# Fitting a nanobody to a heme-binding protein

This site on a heme-binding protein from Paenibacillus montanisoli mixes two kinds of chemistry. Its helices, strands and loops place hydrophobic side chains beside acids, amides and an arginine, so a binder must cover the greasy parts without leaving polar groups short of partners. All structures and binding changes here are computed predictions, not measurements.

Target: MSLTLAKHLLAASVHKAVLMGLRCDIAIADEGGNMVAFYRMDQARAGDIEVSQNKAWSSVALKMPTSVIAQMAQPGGDAYGINTTNNGRVVILGGGIPLRSRNKVIGGVGVSGGTSAQDAEVADAAVQAFHYLASHAT

Starting nanobody: EVQLVESGGGVVQPGGSLRLSCVASRIDISLRYMAWYRQTPGNQRDWLATISDDGSTSYADSVKGRFTVSRDNAKNTVYLQMNSLRPEDTALYYCRDLTGGYWGQGTLVTVSS

In silico complex, binder last:
């Protein structure tokens, strides 16, 4: 995950959020779950800053979308209580998506500012931009 | 826009079978976690089954052994094979892209005694 790539992904998510009428916090993490870049849209809530960063981290650390983690974390599910692990850092809300290249997680995107479904849509715009750029890089 | 369009719902007798289809447009399902849910009036949508991007599946206890989720990436389509249907399986059935957060509009399944 380079800064140049992260900026392209952030721009795609910001564009999607604007089209949806949303004010989002958007985070890009590397393969270790470390923050590479972060955008806070004007008037995006401060409470969504850390949530968006933790969504990016969670998707990398668990190698799956945070919406999948959320489904598994429902009462009676195999991952019930996972949000209490890692000092509460695991987010069980949609909007975190891992970025894969050649079957490896190389980073993640995290978005917070709308509903969990809206956050996932905004994050998915970055994922689609990532795959577009990867398919045209060579 | 991204669309998920379910089909294959209908009226069946108890013990019967149905196969539901979900055709996706403007997303590539091969890279996604896809799921089926159902909803009865006045209740929340219940999760039924998930199929991961690598083909691994998981099921709710209520449908395990009776329902099978599958995918055909070439047709950008997810399926739900429903066997040994019961009156309590009567619901509106939804396809969902868990990765991108998108929902279909649903297809109605009625199991009449």

Numbering is sequential along each chain, with no antibody scheme. Replacements are always in the binder, and each mutant is compared with the working design, the best so far.

Initially, the binder's CDR1 loop rests L31 on target H131 and Y33 on target P65 and V68, while R32 forms a salt bridge with target D124. In CDR2, D53 pairs with target R100. CDR3 lies against target P65, S67, V68, I97 and E121.

## Y to W at position 33

Predicted affinity is essentially unchanged, and the working design stays. The larger CDR1 ring keeps target P65 and V68 and also reaches M64, but the extra coverage alone brings no clear benefit.

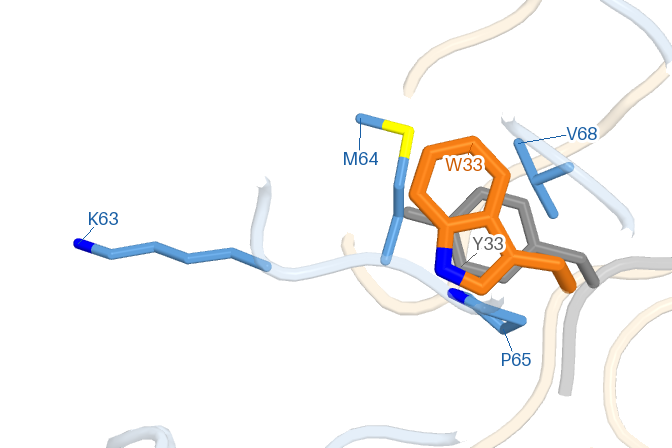
Y to W at position 33 near target M64, P65 and V68, with the old side chain gray, the new orange and the target blue. Each close-up shows one of several predicted models, with close polar atoms joined by dashes; the description keeps to bonds found in a majority of the models.

## L to Y at position 98, G to S at position 101

This mutant ranks far lower. In CDR3, Y98 extends leucine's packing from target V68 to S67 and Q71, and S101 settles against target A117. Binder G100 loses its backbone hydrogen bond to target E121, though whether that explains the drop is unclear.

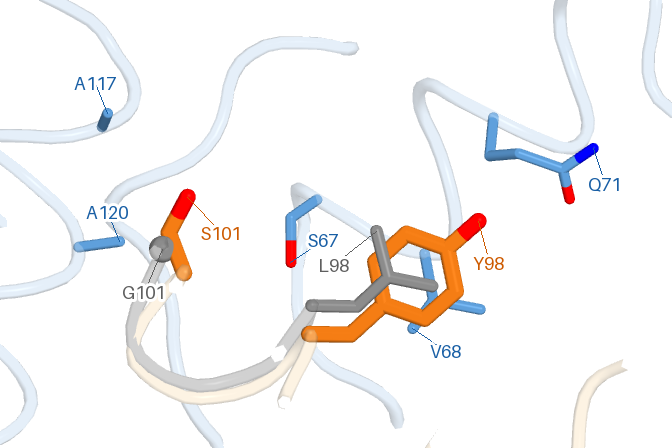
L to Y at position 98 and G to S at position 101, with target S67, V68, Q71 and A117.

## R to K at position 26, I to V at position 27, R to G at position 32

The calculation strongly disfavors this set and finds no reliable binding geometry. Binder R26 and I27 only graze the target, so removing R32's salt bridge is the likeliest cause, though it is not isolated.

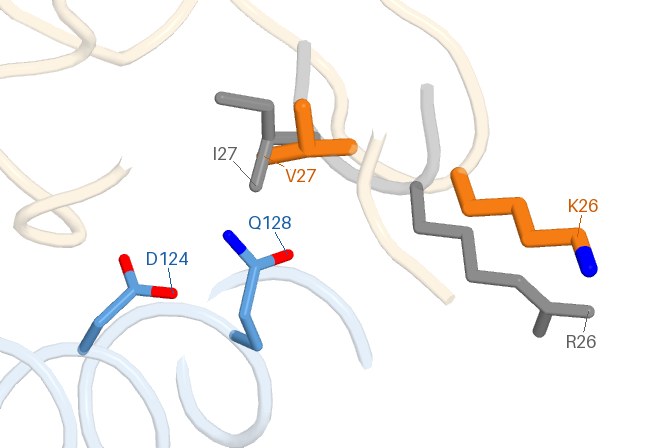
I to V at position 27 and R to K at position 26, near target D124 and Q128.

## R to P at position 26, L to V at position 98, T to I at position 99

Predicted affinity falls sharply, and the mutant cannot be placed with confidence. Proline restricts the CDR1 backbone, while the other replacements reshape side chains lying on target V68, P65 and I97. Any could be responsible.

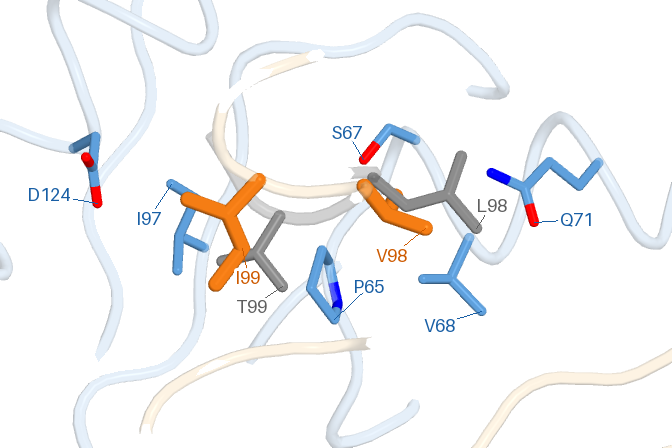
T to I at position 99 and L to V at position 98, with target P65, V68 and I97.

## R to N at position 32

This single replacement ranks far lower. Short, neutral asparagine cannot reproduce arginine's salt bridge to target D124. Binder I27 and D28 pick up target Q128, apparently a poor substitute for the charge pair.

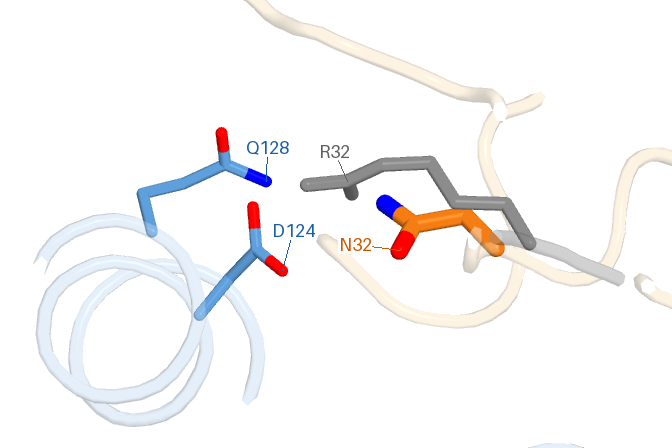
R to N at position 32, with target D124 and Q128.

## Y to W at position 33, T to Q at position 99, Y to N at position 102

The mutant is heavily disfavored by the calculation. Q99 keeps threonine's packing partners, but N102 gives up tyrosine's contact with target E121, and binder G100's hydrogen bond goes too. Since W33 alone is neutral, suspicion falls on CDR3.

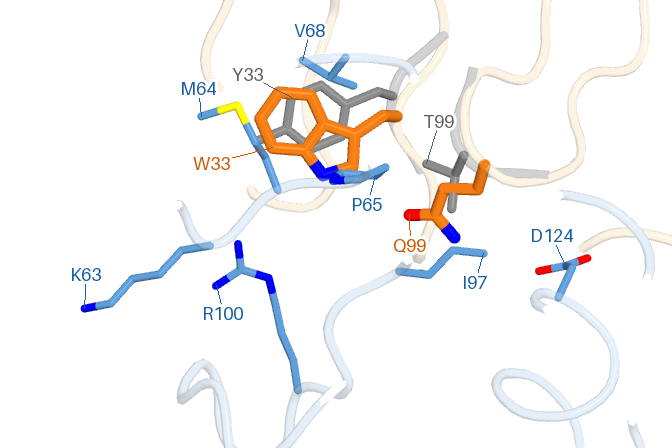
Y to W at position 33 and T to Q at position 99, with target M64, P65, V68 and I97.

## L to T at position 31, D to E at position 53, G to Y at position 100

Predicted affinity falls. E53 preserves the salt bridge to target R100, but the smaller T31 lets go of target H131. Y100 trades glycine's backbone bond for packing on target I97, A120 and D124, plus a hydrogen bond to D124. Binder T99 loses I97, perhaps displaced by the ring.

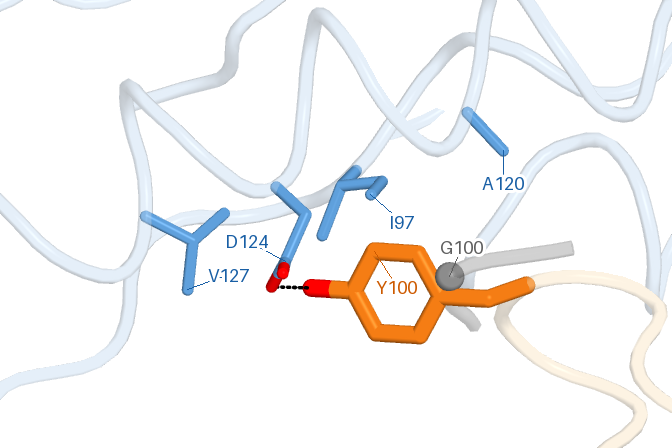
G to Y at position 100, with target I97, A120 and D124.

## Y to W at position 33, G to S at position 101

The pair ranks higher and becomes the working design. W33 again adds target M64, and S101 packs on target A117, which glycine only brushes. Given W33's neutrality alone, serine or the combination probably supplies the gain. Binder G100's hydrogen bond disappears here too, so it seems dispensable.

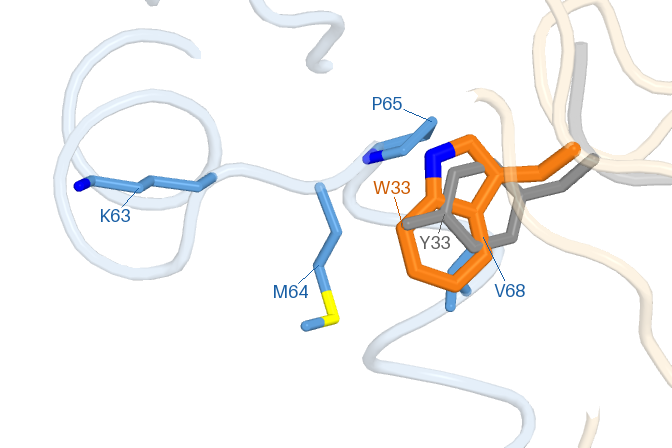
Y to W at position 33, with target M64, P65 and V68.

## L to V at position 98, T to H at position 99, G to L at position 100

Predicted affinity drops steeply. The binder shifts, losing position 98's backbone hydrogen bond to target S67 and the packing of S101 and Y102 on target A117 and E121. New salt bridges form elsewhere, but this rebuilt CDR3 appears to fit poorly.

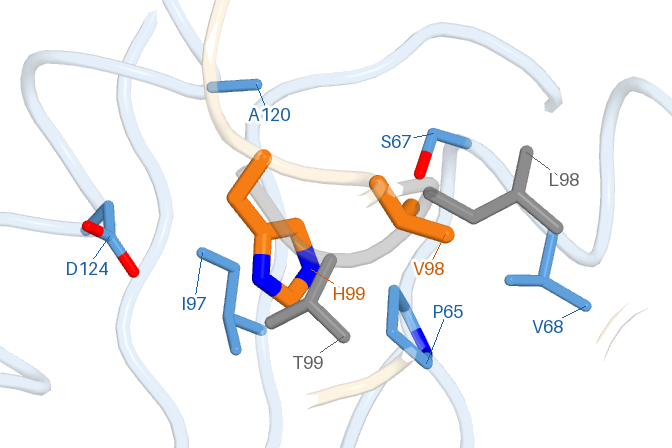
T to H at position 99 and L to V at position 98, with target P65, S67, V68 and I97.

## R to L at position 26, W to I at position 33

This combination ranks much lower. Position 26 has little contact to lose. I33 keeps target P65 and V68 but misses M64, and binder T99 leaves target I97. A broad ring may suit this patch better than a branched chain.

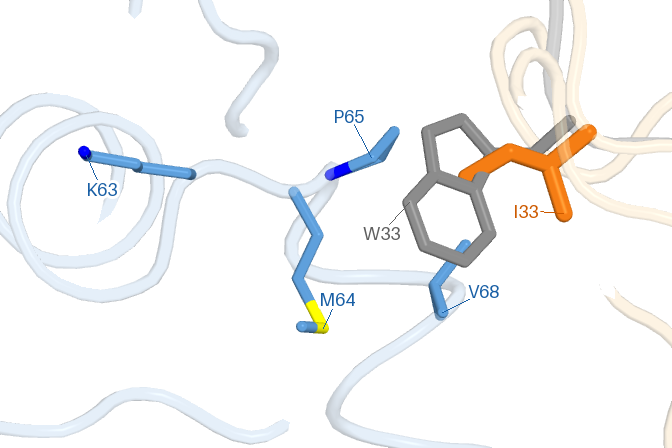
W to I at position 33, with target M64, P65 and V68.

## L to F at position 31, T to N at position 50, D to Q at position 53

Predicted affinity rises, and all three are carried forward. F31 spans target V127 as well as H131. In CDR2, N50 hydrogen-bonds to target Q71, which threonine does not engage, taking over from binder Y37. Q53 still packs on target R100 without the salt bridge, and binder W33 gains target M72. Individual contributions cannot be separated.

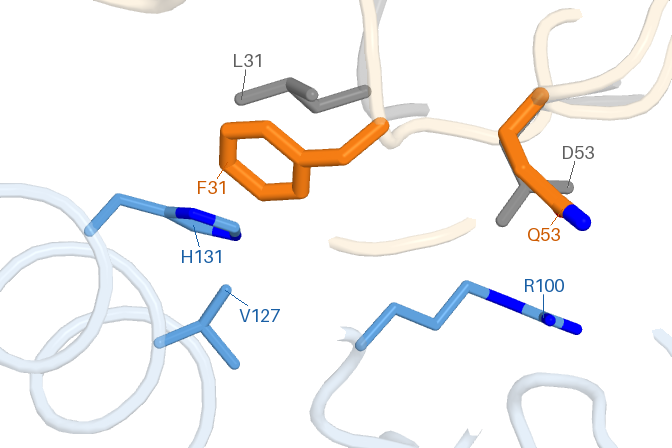
L to F at position 31 and D to Q at position 53, with target R100, V127 and H131.

## R to T at position 32

The calculation strongly disfavors threonine. The salt bridge to target D124 vanishes, as does a hydrogen bond that binder Y102 makes to it in the working design. As with asparagine, a short polar group seems unable to replace a long cation.

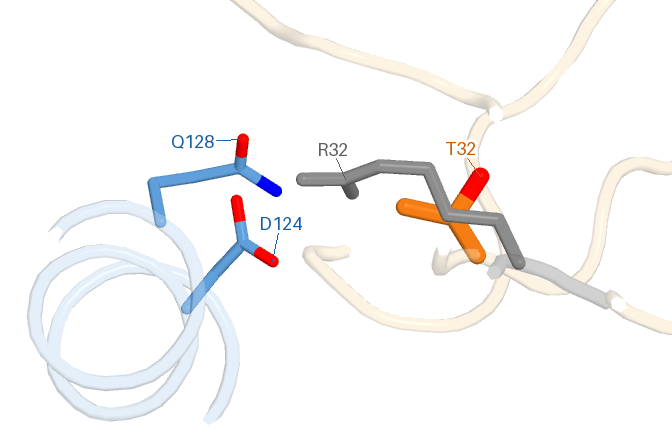
R to T at position 32, with target D124 and Q128.

## G to D at position 100

Predicted affinity falls a long way. Aspartate gains packing and a hydrogen bond to the backbone of target E121, but puts negative charge beside target D124. Binder Y102 loses its E121 packing and D124 hydrogen bond. Repulsion and crowding are both plausible causes.

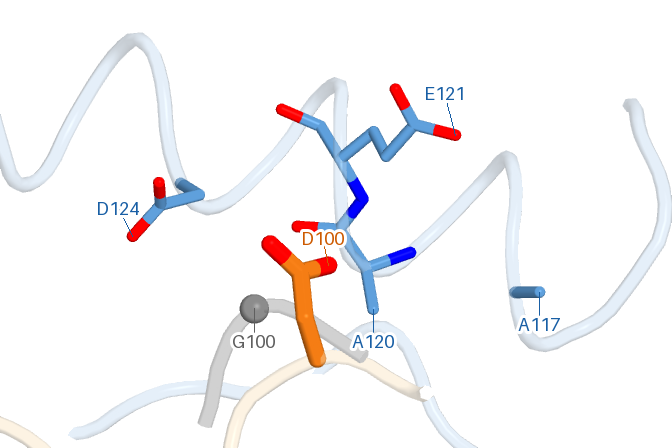
G to D at position 100, with target A120, E121 and D124.

## W to Y at position 33, N to T at position 50

Restoring these starting residues ranks lower. Y33 misses target M72, and T50 drops the hydrogen bond to target Q71, although binder Y37 regains its own. This supports W33 and N50 as a pair.

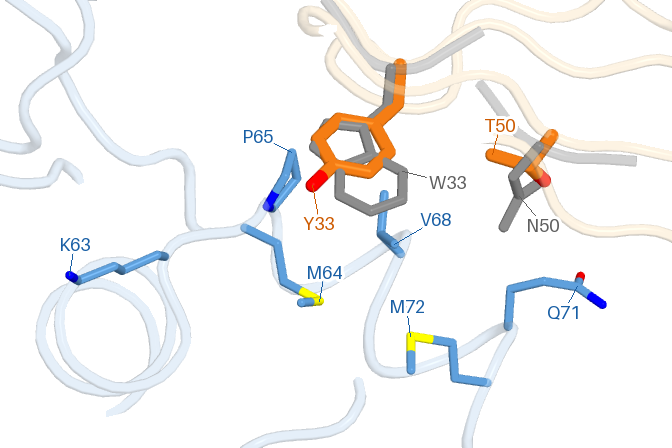
W to Y at position 33 and N to T at position 50, with target V68, Q71 and M72.

## L to Y at position 98

The calculation favors tyrosine, which joins the working design. It keeps the backbone hydrogen bond to target S67 and spreads across S67, V68 and Q71, although binder T99 leaves target P65. A ring with a polar tip plausibly suits this mixed surface. Y98 and S101 fare badly together on the starting design, so the surrounding residues evidently matter.

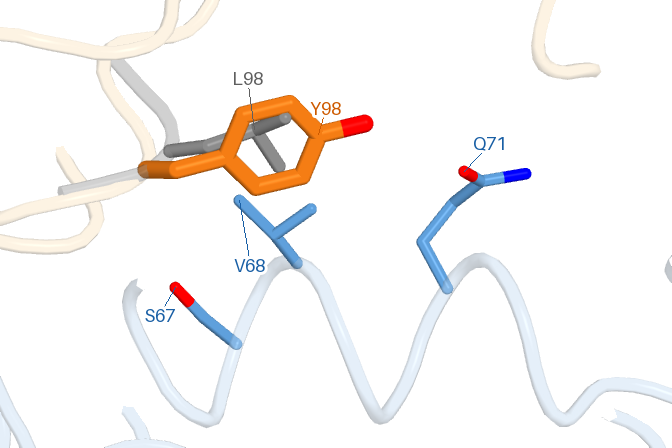
L to Y at position 98, with target S67, V68 and Q71.

## R to I at position 96, S to G at position 101, Y to S at position 102

The mutant ranks far lower. Position 96 loses only a glancing contact, but G101 abandons target A117, and S102 forfeits tyrosine's hold on target E121 and D124. Binder D97 also ends up near D124, a likely repulsion.

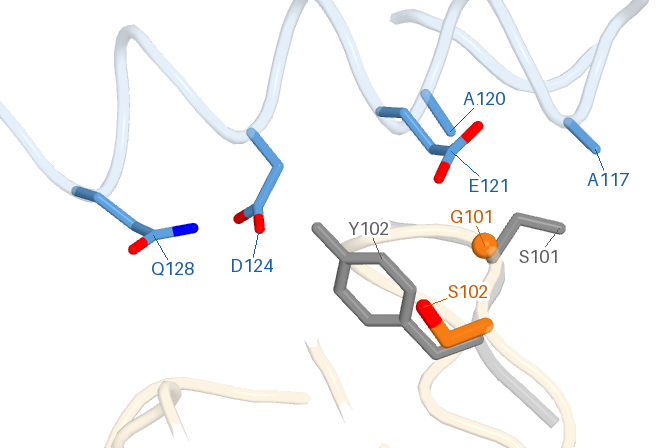
Y to S at position 102 and S to G at position 101, with target A117, E121 and D124.

## R to K at position 32, W to V at position 33

Predicted affinity plunges, with no dependable model of the complex. Lysine keeps the charge but lacks arginine's flat hydrogen-bonding head, and valine is much smaller than tryptophan. Either could be at fault.

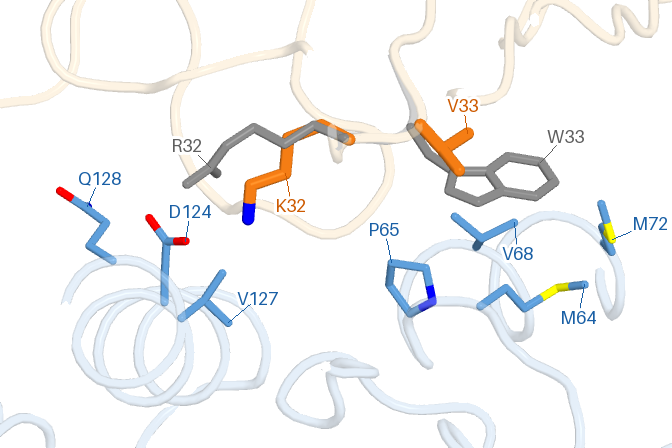
W to V at position 33 and R to K at position 32, overlaid on the earlier design's pose near target P65, V68 and D124.

## The final design

The best design carries F31, W33, N50, Q53, Y98 and S101. It ranks far above the start, with a confidently predicted interface.

Final nanobody: EVQLVESGGGVVQPGGSLRLSCVASRIDISFRWMAWYRQTPGNQRDWLANISQDGSTSYADSVKGRFTVSRDNAKNTVYLQMNSLRPEDTALYYCRDYTGSYWGQGTLVTVSS

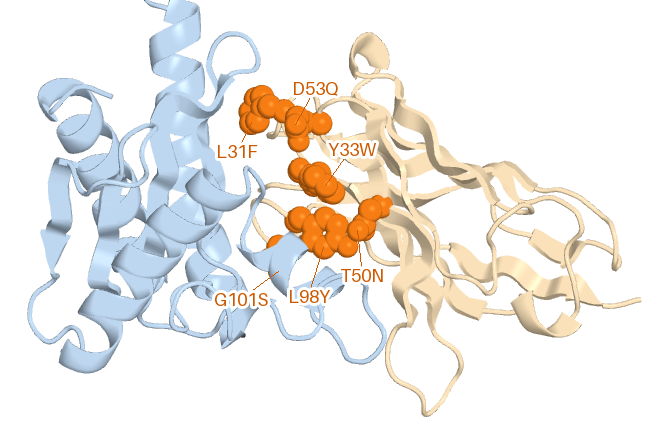
The final complex, with the target pale blue, the binder pale orange and side chains differing from the start as orange spheres.

## What this target wants

The predictions most clearly favor arginine at binder position 32, paired with target D124. They also favor aromatic rings: W33 over target M64, P65, V68 and M72, Y98 along target S67, V68 and Q71, and, on evidence from combined replacements, F31 on target H131 and Y102 against target E121 and D124.

Around these, the favored design places N50 and framework W47 against target Q71, neutral Q53 on target R100, and compact T99 and S101 on target I97 and A117.

The calculations argue against short neutral residues at 32, losing the rings at 33 or 102, and replacing G100, especially with an acid beside target D124.